# Designing a minibinder against a pyridoxamine 5'-phosphate oxidase family protein

Target, a pyridoxamine 5'-phosphate oxidase family protein from Nocardioidaceae (possibly a single domain): MPEPAELSYAQCRELIGSGVLGRVAFADDHGIAVLPVNYSIVNEAIVFRTSAYSTLARLPAHETKGAAASFQVDHVDYDTKTGWSVLARGATEVIDDDDELAHIKRTWDPEPWASGPRPIYIRLRFKELSGRRLTAH

Starting 71-residue binder: MKIVIVEIELIELLGKPYFRVSFEFKDDDSKFEDKPTNGQFVSYPYTEENFKRLKKRIERIKKNGYEVIIE

Predicted structure:
């Protein structure tokens, strides 16, 4: 029997934290935006940092239930044409609790590669995890 | 008292070697809400670069006042 292409939740949970750069997708006034972010996994959520002027820093702060968003990360071996992709669906929130920020900064602080200040911490709590195995069969 | 228990396990994901690192933080004064399952682990492809990343992260955690216990 061929291996299933669809990944289990457990496989997705293992893989989602293995990368350093992913993409957050969200709706804004201009349509659908995608933002590359360096990230960490903390307490079943994706945590990343952004500038004070980013759309994500403004949208979650102004909504009562958080802004719906998706996060995607993958790994691909181009020589073998194998790999995987993981998608997390949820909502973003600005993290402004001092104790939580202190914990993240002491343990799993994301390290943005882009220059410039990234003082705003955003989390995306997983509501759904899904993924696919990429095989060259 | 700030203690973290670190567990490192070689695992296989999708036919390739990874190491899983689990962190269990024991903060006396933490008011941060933790979920007790799965929230504090990551798995890395088994490569030299990822071992260096892990070492750097553990050193940062130690510098931030944690006693690290490796199991």
């Amino acid at each position: 029997m061929p291996e299933p292409a669809e990944l289990s939740y457990a496989q997705c949970r293992e893989l989602i934290g293995s990368g350093v750069l992913g993409r957050v997708a969200f709706a804004d006034d201009h349509g659908i935006a995608v933002l590359p972010v360096n990230y960490s996994i903390v307490n079943e959520a994706i945590v990343f940092r952004t500038s004070a002027y980013s759309t994500l820093a403004r949208l979650p702060a102004h909504e009562t239930k958080g802004a719906a968003a998706s996060f995607q990360v993958d790994h691909v071996d181009y020589d073998t044409k194998t790999g995987w992709s993981v998608l997390a669906r949820g909502a973003t929130e600005v993290i402004d609790d001092d104790d939580e920020l202190a914990h993240i900064k002491r343990t799993w602080d994301p390290e943005p590669w882009a220059s410039g200040p990234r003082p705003i911490y955003i989390r995306l709590r997983f509501k759904e995890l899904s993924g696919r195995r990429l095989t060259a069969h | 008292m700030k203690i973290v228990i670190v567990e490192i396990e070689l695992i296989e994901l999708l036919g390739k070697p990874y190491f899983r690192v689990s962190f269990e933080f024991k903060d006396d004064d933490s008011k941060f809400e933790d979920k007790p399952t799965n929230g504090q682990f990551v798995s890395y492809p088994y490569t030299e670069e990822n071992f260096k990343r892990l070492k750097k992260r553990i050193e940062r955690i130690k510098k931030n006042g944690y006693e690290v216990i490796i199991e």

The site ran from the target helix bearing Glu14 and Leu15, flanked by Leu7, Trp84 and Arg133, past the Asn43 loop to a helical stretch presenting His103, Arg106, Thr107 and Trp108. Structures and outcomes were all computed, with each change judged from a predicted interface rather than measured. Every variant was built on and compared with the best design so far, the parent sequence.

## 1. V42L/R57P/R60K

Binder Val42, in strand 3, and Arg57, in helix 2, lay against target Trp108. Arg57 also hydrogen-bonded to the backbone of target Thr107, and Arg60 paired with target Glu111. Predicted binding was greatly reduced, and the complex could not be placed reliably. Proline may have disrupted the helix, though it was not tested alone.

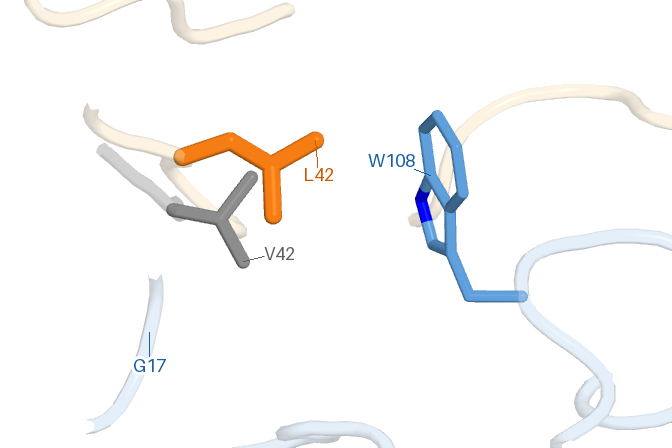
V42L near target Gly17 and Trp108, with the old side chain gray, the new one orange and target residues blue. In every panel, a dashed line is a polar contact in that particular model; the text goes by what most predictions agree on, which may be fewer bonds.

## 2. G39E/I61L/E71K

Binder Gly39, in a loop, grazed target Arg13 and Asn43, helix 2 residue Ile61 grazed target Arg106 and Thr107, and terminal Glu71 had no steady partner. The modelled interaction got stronger, and this became the parent sequence. Leu61 settled against target Thr107, and binder Arg53 reached the backbone of target Ser18 and Gly19. Glu39 and Lys71 made no lasting contact, so a snugger helix was a plausible but unproven cause.

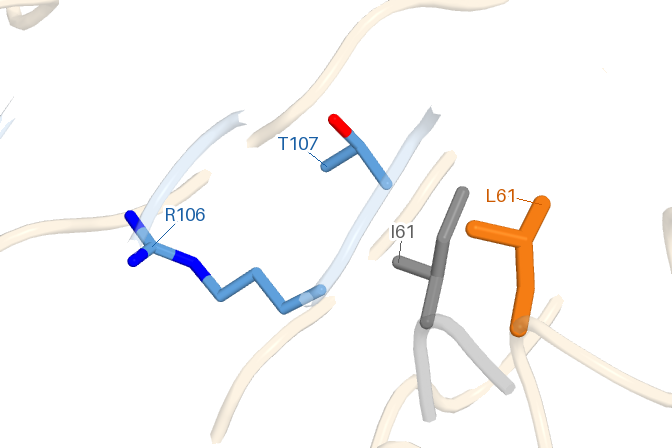
I61L beside target Arg106 and Thr107.

## 3. E33Y/S43T

Binder loop residue Glu33 had no regular partner, while Ser43, in strand 3, packed against and hydrogen-bonded to target Glu14. This variant ranked far better and was carried forward. Tyr33 lay on target His103 and hydrogen-bonded to it and Trp108, while Thr43 kept a bond to Glu14. Binder Asp29 also engaged target His103 and Arg106. Tyrosine's ring and hydroxyl probably suited this aromatic yet polar patch, although Thr43 may have contributed.

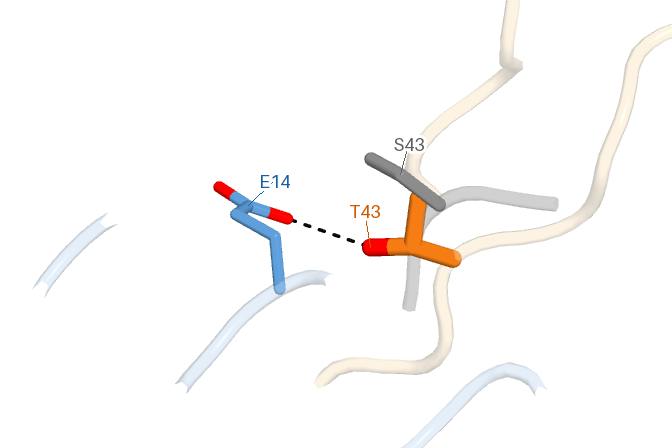
S43T beside target Glu14.

## 4. K2R/E67K

Binder Lys2, in strand 1, rested against the similarly charged target Arg106, and Glu67, in strand 4, was away from the interface. The pair was expected to reduce affinity sharply. Arg2 preserved the unfavorable charge pairing and Lys67 found no partner. Binder Phe23 and Phe25 came off target Trp108, suggesting an indirect cost in aromatic packing.

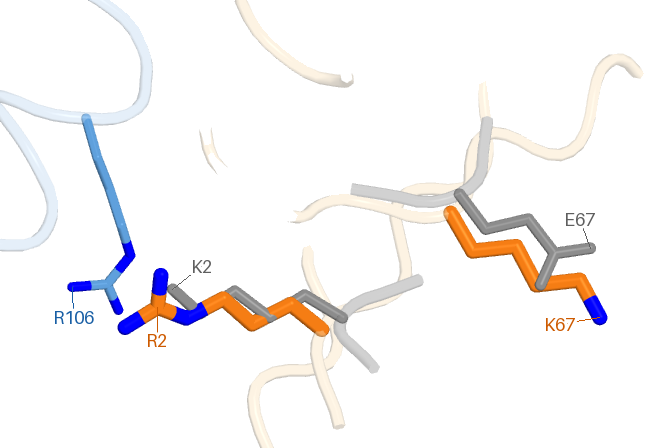
K2R/E67K, with target Arg106.

## 5. K2R/P45F

The substitution facing target Arg106 was combined with one at binder Pro45, which brushed target Ser18 from strand 3. The result was a far poorer predicted binder. No dependable binding mode emerged, leaving no contacts to explain it.

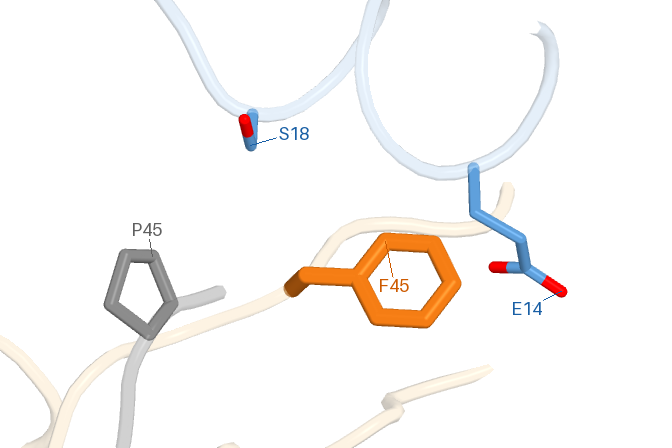
P45F near target Glu14 and Ser18, with the variant superposed on the earlier pose.

## 6. K2R/K63E

Here the change beside target Arg106 accompanied a charge reversal at binder Lys63, a helix 2 residue without steady target contact. The modelled interaction got much weaker. Arg2 stayed by Arg106 and Glu63 remained unengaged, while binder Phe23 and Phe25 again lost target Trp108, perhaps through a shift in docking.

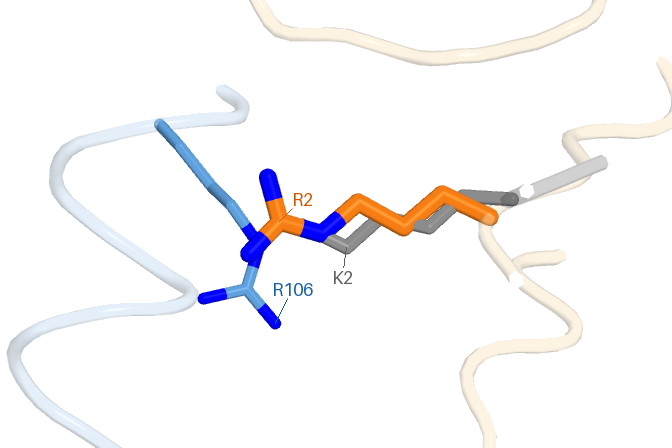
K2R next to target Arg106.

## 7. K2R/S22Y

Binder Ser22, in strand 2, had no consistent partner, and Lys2 lay on target Arg106. Replacing both ranked far worse. Tyr22 added no contact and Arg2 stayed put, but binder Asp29 lost target His103 and Arg106, and Tyr33 its bond to target Trp108. The bulkier arginine may have disturbed this cluster, although a tyrosine effect on the fold was also possible.

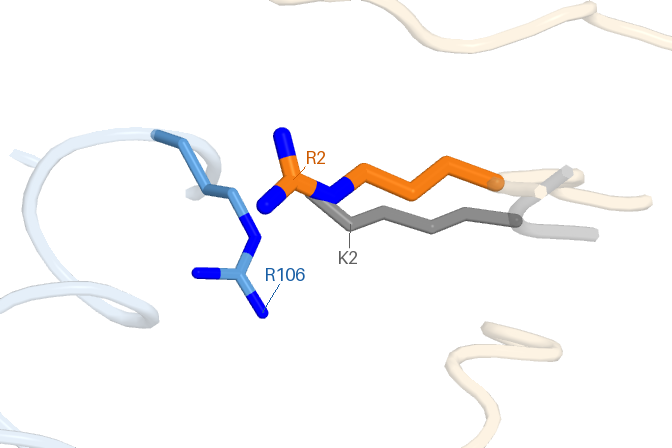
K2R and target Arg106.

## 8. K2R/T37E/P45F

Binder loop residue Thr37, which had no stable contact, was changed along with Lys2 (by target Arg106) and Pro45 (by target Ser18). Predicted binding fell steeply. Glu37 only skimmed target Asn43. Phe45 covered target Glu14, Gly17 and Ser18, but binder Leu13 and Arg20 lost Glu14, so new packing apparently came at the expense of old. Every K2R variant had fared badly, implicating that substitution without isolating it.

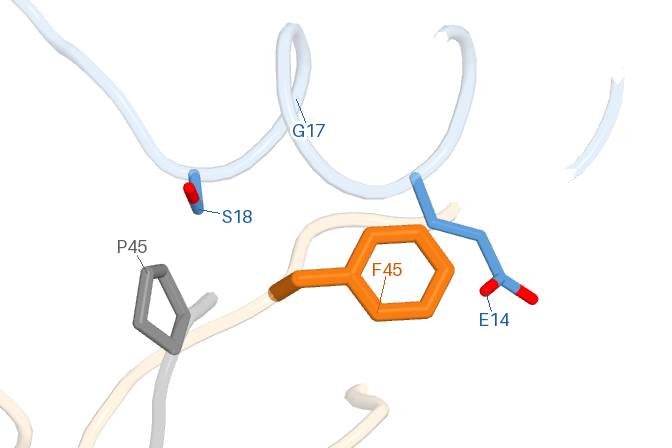
P45F with target Glu14, Gly17 and Ser18, the old binder superposed on the new pose.

## 9. F23D/F32D/R57K

Binder Phe23, in strand 2, touched target Trp108, and Phe32, in helix 1, covered target Asp99, Glu100 and His103. Arg57 held target Thr107 and Trp108. A large loss of affinity was predicted. Asp23 still contacted Trp108, adding a hydrogen bond, but Asp32 disengaged and Lys57 hardly reached Trp108. Losing two rings and placing a carboxylate near an acidic patch were both likely costs.

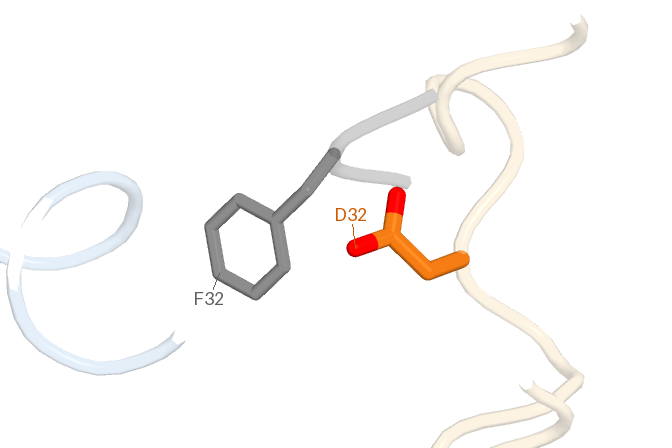
F32D, with the old binder superposed on the new pose and no target residue near enough to draw.

## 10. L14E/Y18F

Binder loop residue Leu14 nestled among target Leu7, Trp84 and Arg133, and Tyr18, in strand 2, met target Leu15. The variant was a poorer predicted binder. Phe18 kept its contact. Binder Glu14 gained a salt bridge to target Arg133 and a hydrogen bond to Gln11 but left Trp84, suggesting that polar bonds did not repay the lost hydrophobic packing.

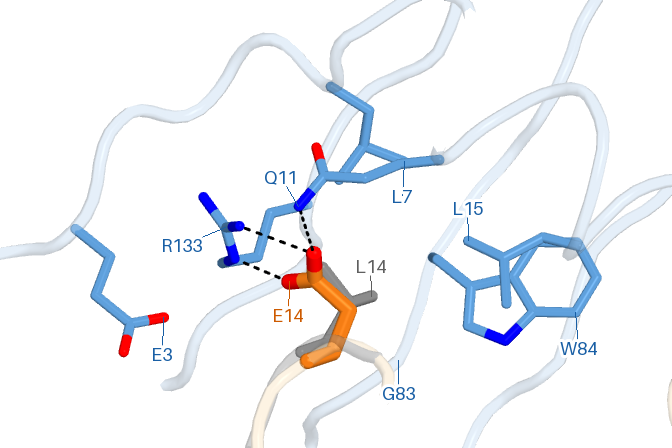
L14E among target Leu7, Gln11, Trp84 and Arg133.

## 11. I11M/L13V

In binder strand 1, Ile11 just reached target Glu14, while Leu13 packed against target Glu14 and Leu15. The modelled interaction weakened greatly. Met11 now lay on Glu14, but the shorter Val13 retained only Leu15, and binder Phe32 lost a backbone bond to target Asn43. Leucine's reach may have mattered, though these modest changes did not explain so large a drop.

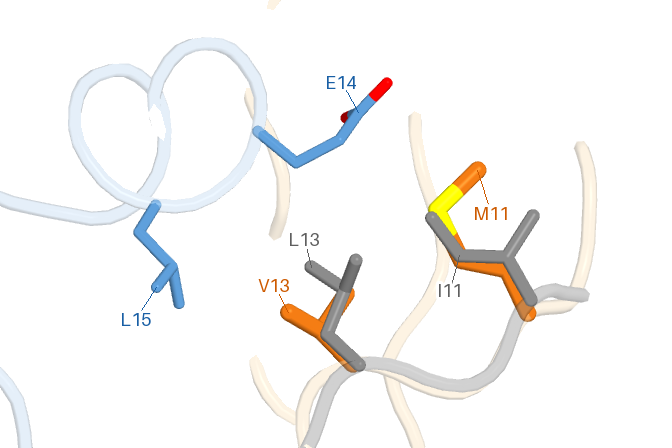
I11M/L13V against target Glu14 and Leu15.

## 12. G15N/Q40Y

Binder Gly15 sat in a loop clear of the target. Gln40, in strand 3, hydrogen-bonded to the backbone of target Ile41 and Asn43 and touched Trp108. This combination ranked much worse. Asn15 made no contact. Tyr40 gave up the backbone bonds and lodged among target Val42, His103, Thr107 and Trp108, possibly displacing binder Asp29 and Tyr33, which both lost interactions with His103.

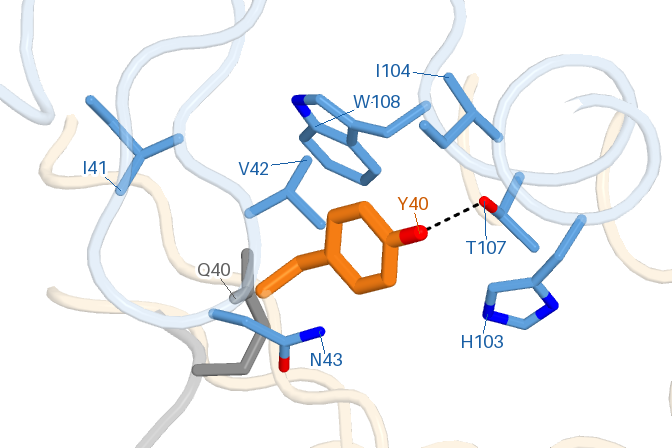
Q40Y amid target Ile41, Val42, Asn43, His103, Thr107 and Trp108.

## 13. N50D/L54Y

Neither Asn50 nor Leu54, both in binder helix 2, contacted the target steadily. Predicted binding improved, making this the new parent sequence. The new side chains also stayed off the target, but binder Asp34 gained packing against target Asn43 and a salt bridge to Arg125. The benefit was presumably indirect, and the contacts did not reveal its route.

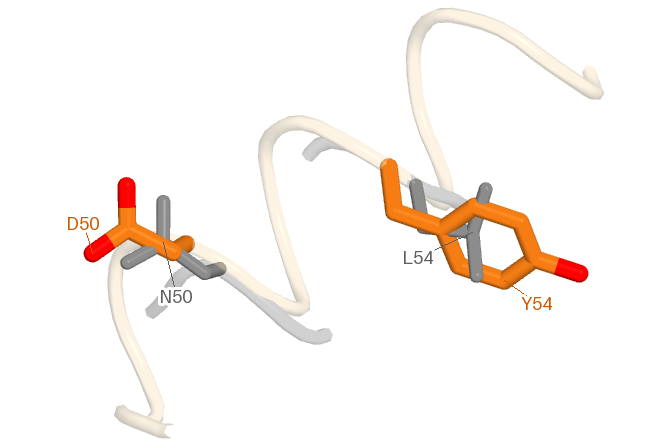
N50D/L54Y, with no target residue close enough to show.

## 14. F41D/R57I

Binder Phe41, in strand 3, lay across target Arg13 and Glu14, and Arg57 bridged target Thr107 and Trp108. The substitutions were expected to reduce affinity. Asp41 lost contact, while Ile57 kept Trp108 but could not hydrogen-bond to the Thr107 backbone. Either loss could have been responsible, though all three replacements of Arg57 had come in lower-ranking variants.

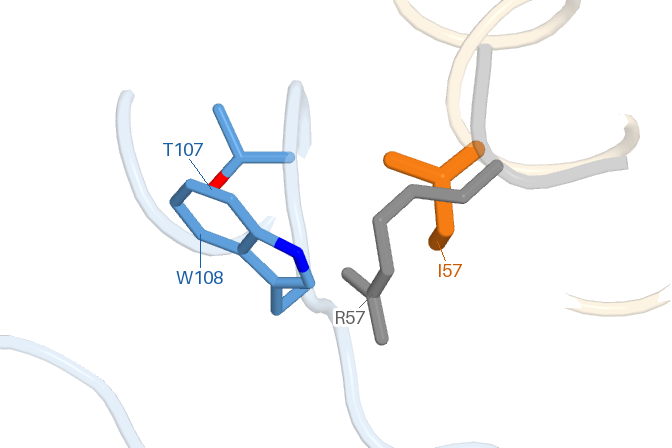
R57I near target Thr107 and Trp108.

## 15. Y33R/E39V/Q40A

Binder Tyr33 bonded to target His103 and Trp108, Glu39 sat near the like-charged target Glu44, and Gln40 held the backbone of target Ile41 and Asn43. The modelled interaction became far weaker. Val39 removed the charge conflict and made backbone bonds to Asn43, but Arg33 had no steady partner and Ala40 kept only its Trp108 packing. Losing two hydrogen-bonding anchors probably outweighed the gain.

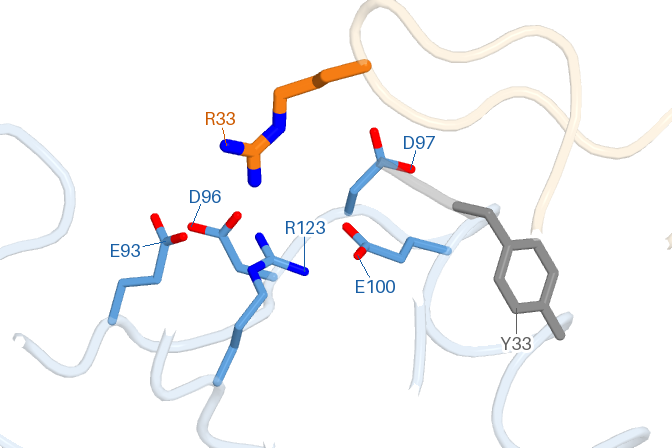
Y33R with target Asp96, Asp97, Glu100 and Arg123, the old binder superposed on the new pose.

## 16. F25I/D34T/N64H

From strand 2, binder Phe25 spanned target His103, Thr107 and Trp108. Loop residue Asp34 engaged target Asn43 and Arg125, and Asn64, in helix 2, bonded to the backbone of target Arg106. Predicted binding was reduced by a wide margin. Ile25 reached only Thr107, Thr34 disengaged, and His64 touched Arg106 without the hydrogen bond. All three losses may have contributed.

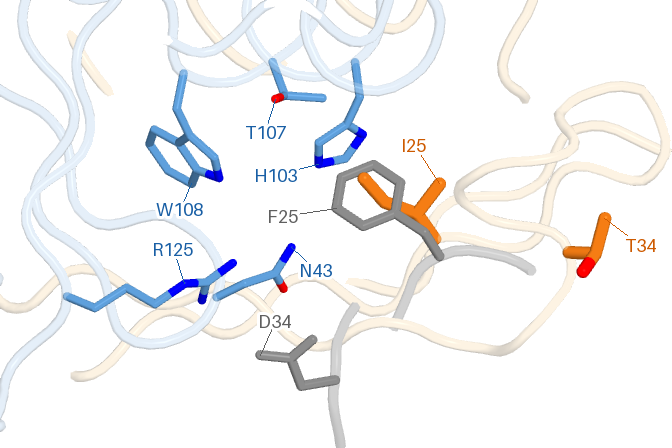
F25I/D34T with target Asn43, His103, Thr107, Trp108 and Arg125.

## 17. Y33G/D34L

These adjacent binder loop residues tied target His103 and Trp108 (through Tyr33) to target Asn43 and Arg125 (through Asp34). The variant ranked far worse. Gly33 made no stable contact and Leu34 merely brushed target Glu100. Binder Phe25 and Asp29 also left His103, suggesting that the loop had supported the surrounding interface.

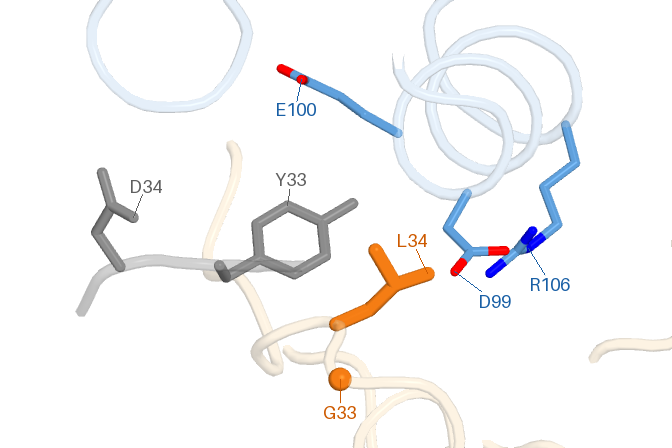
Y33G/D34L with target Asp99, Glu100 and Arg106, the old binder superposed on the new pose.

## The best design

Variant 13, carrying E33Y/G39E/S43T/N50D/L54Y/I61L/E71K, ranked far above the start and had a confidently predicted interface.

Its sequence: MKIVIVEIELIELLGKPYFRVSFEFKDDDSKFYDKPTNEQFVTYPYTEEDFKRYKKRIERLKKNGYEVIIK

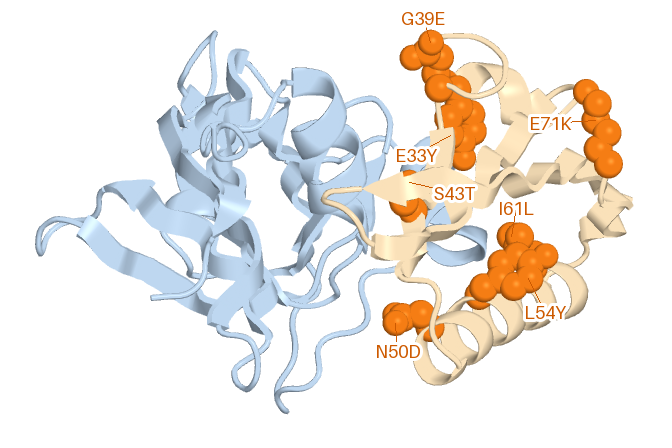
The final complex, with the target pale blue, the binder pale orange and side chains differing from the start as orange spheres.

## What this target wants

The predictions favored aromatic cover for target His103, Thr107 and Trp108, supplied by binder Phe23, Phe25, Phe32 and Tyr33, with Leu61 alongside. At the target's Glu14 helix and Trp84 patch, they favored hydrophobic side chains with enough reach: Leu13, Leu14 and Phe41.

The preferred polar residues had specific partners. Binder Gln40, Arg57 and Asn64 bonded to target backbone, and Thr43 to target Glu14. Binder Arg20, Asp29, Asp34 and Arg60 paired with target Glu14, Arg106, Arg125 and Glu111, respectively.

The predictions argued against acids replacing hydrophobic contact residues, proline in helix 2, arginine at binder position 2, stripping the side chains at 33 and 34, and bulky rings at 40 or 45, where new contacts came with the loss of existing ones. Because substitutions were always tested in groups, these preferences remained inferences about any single position.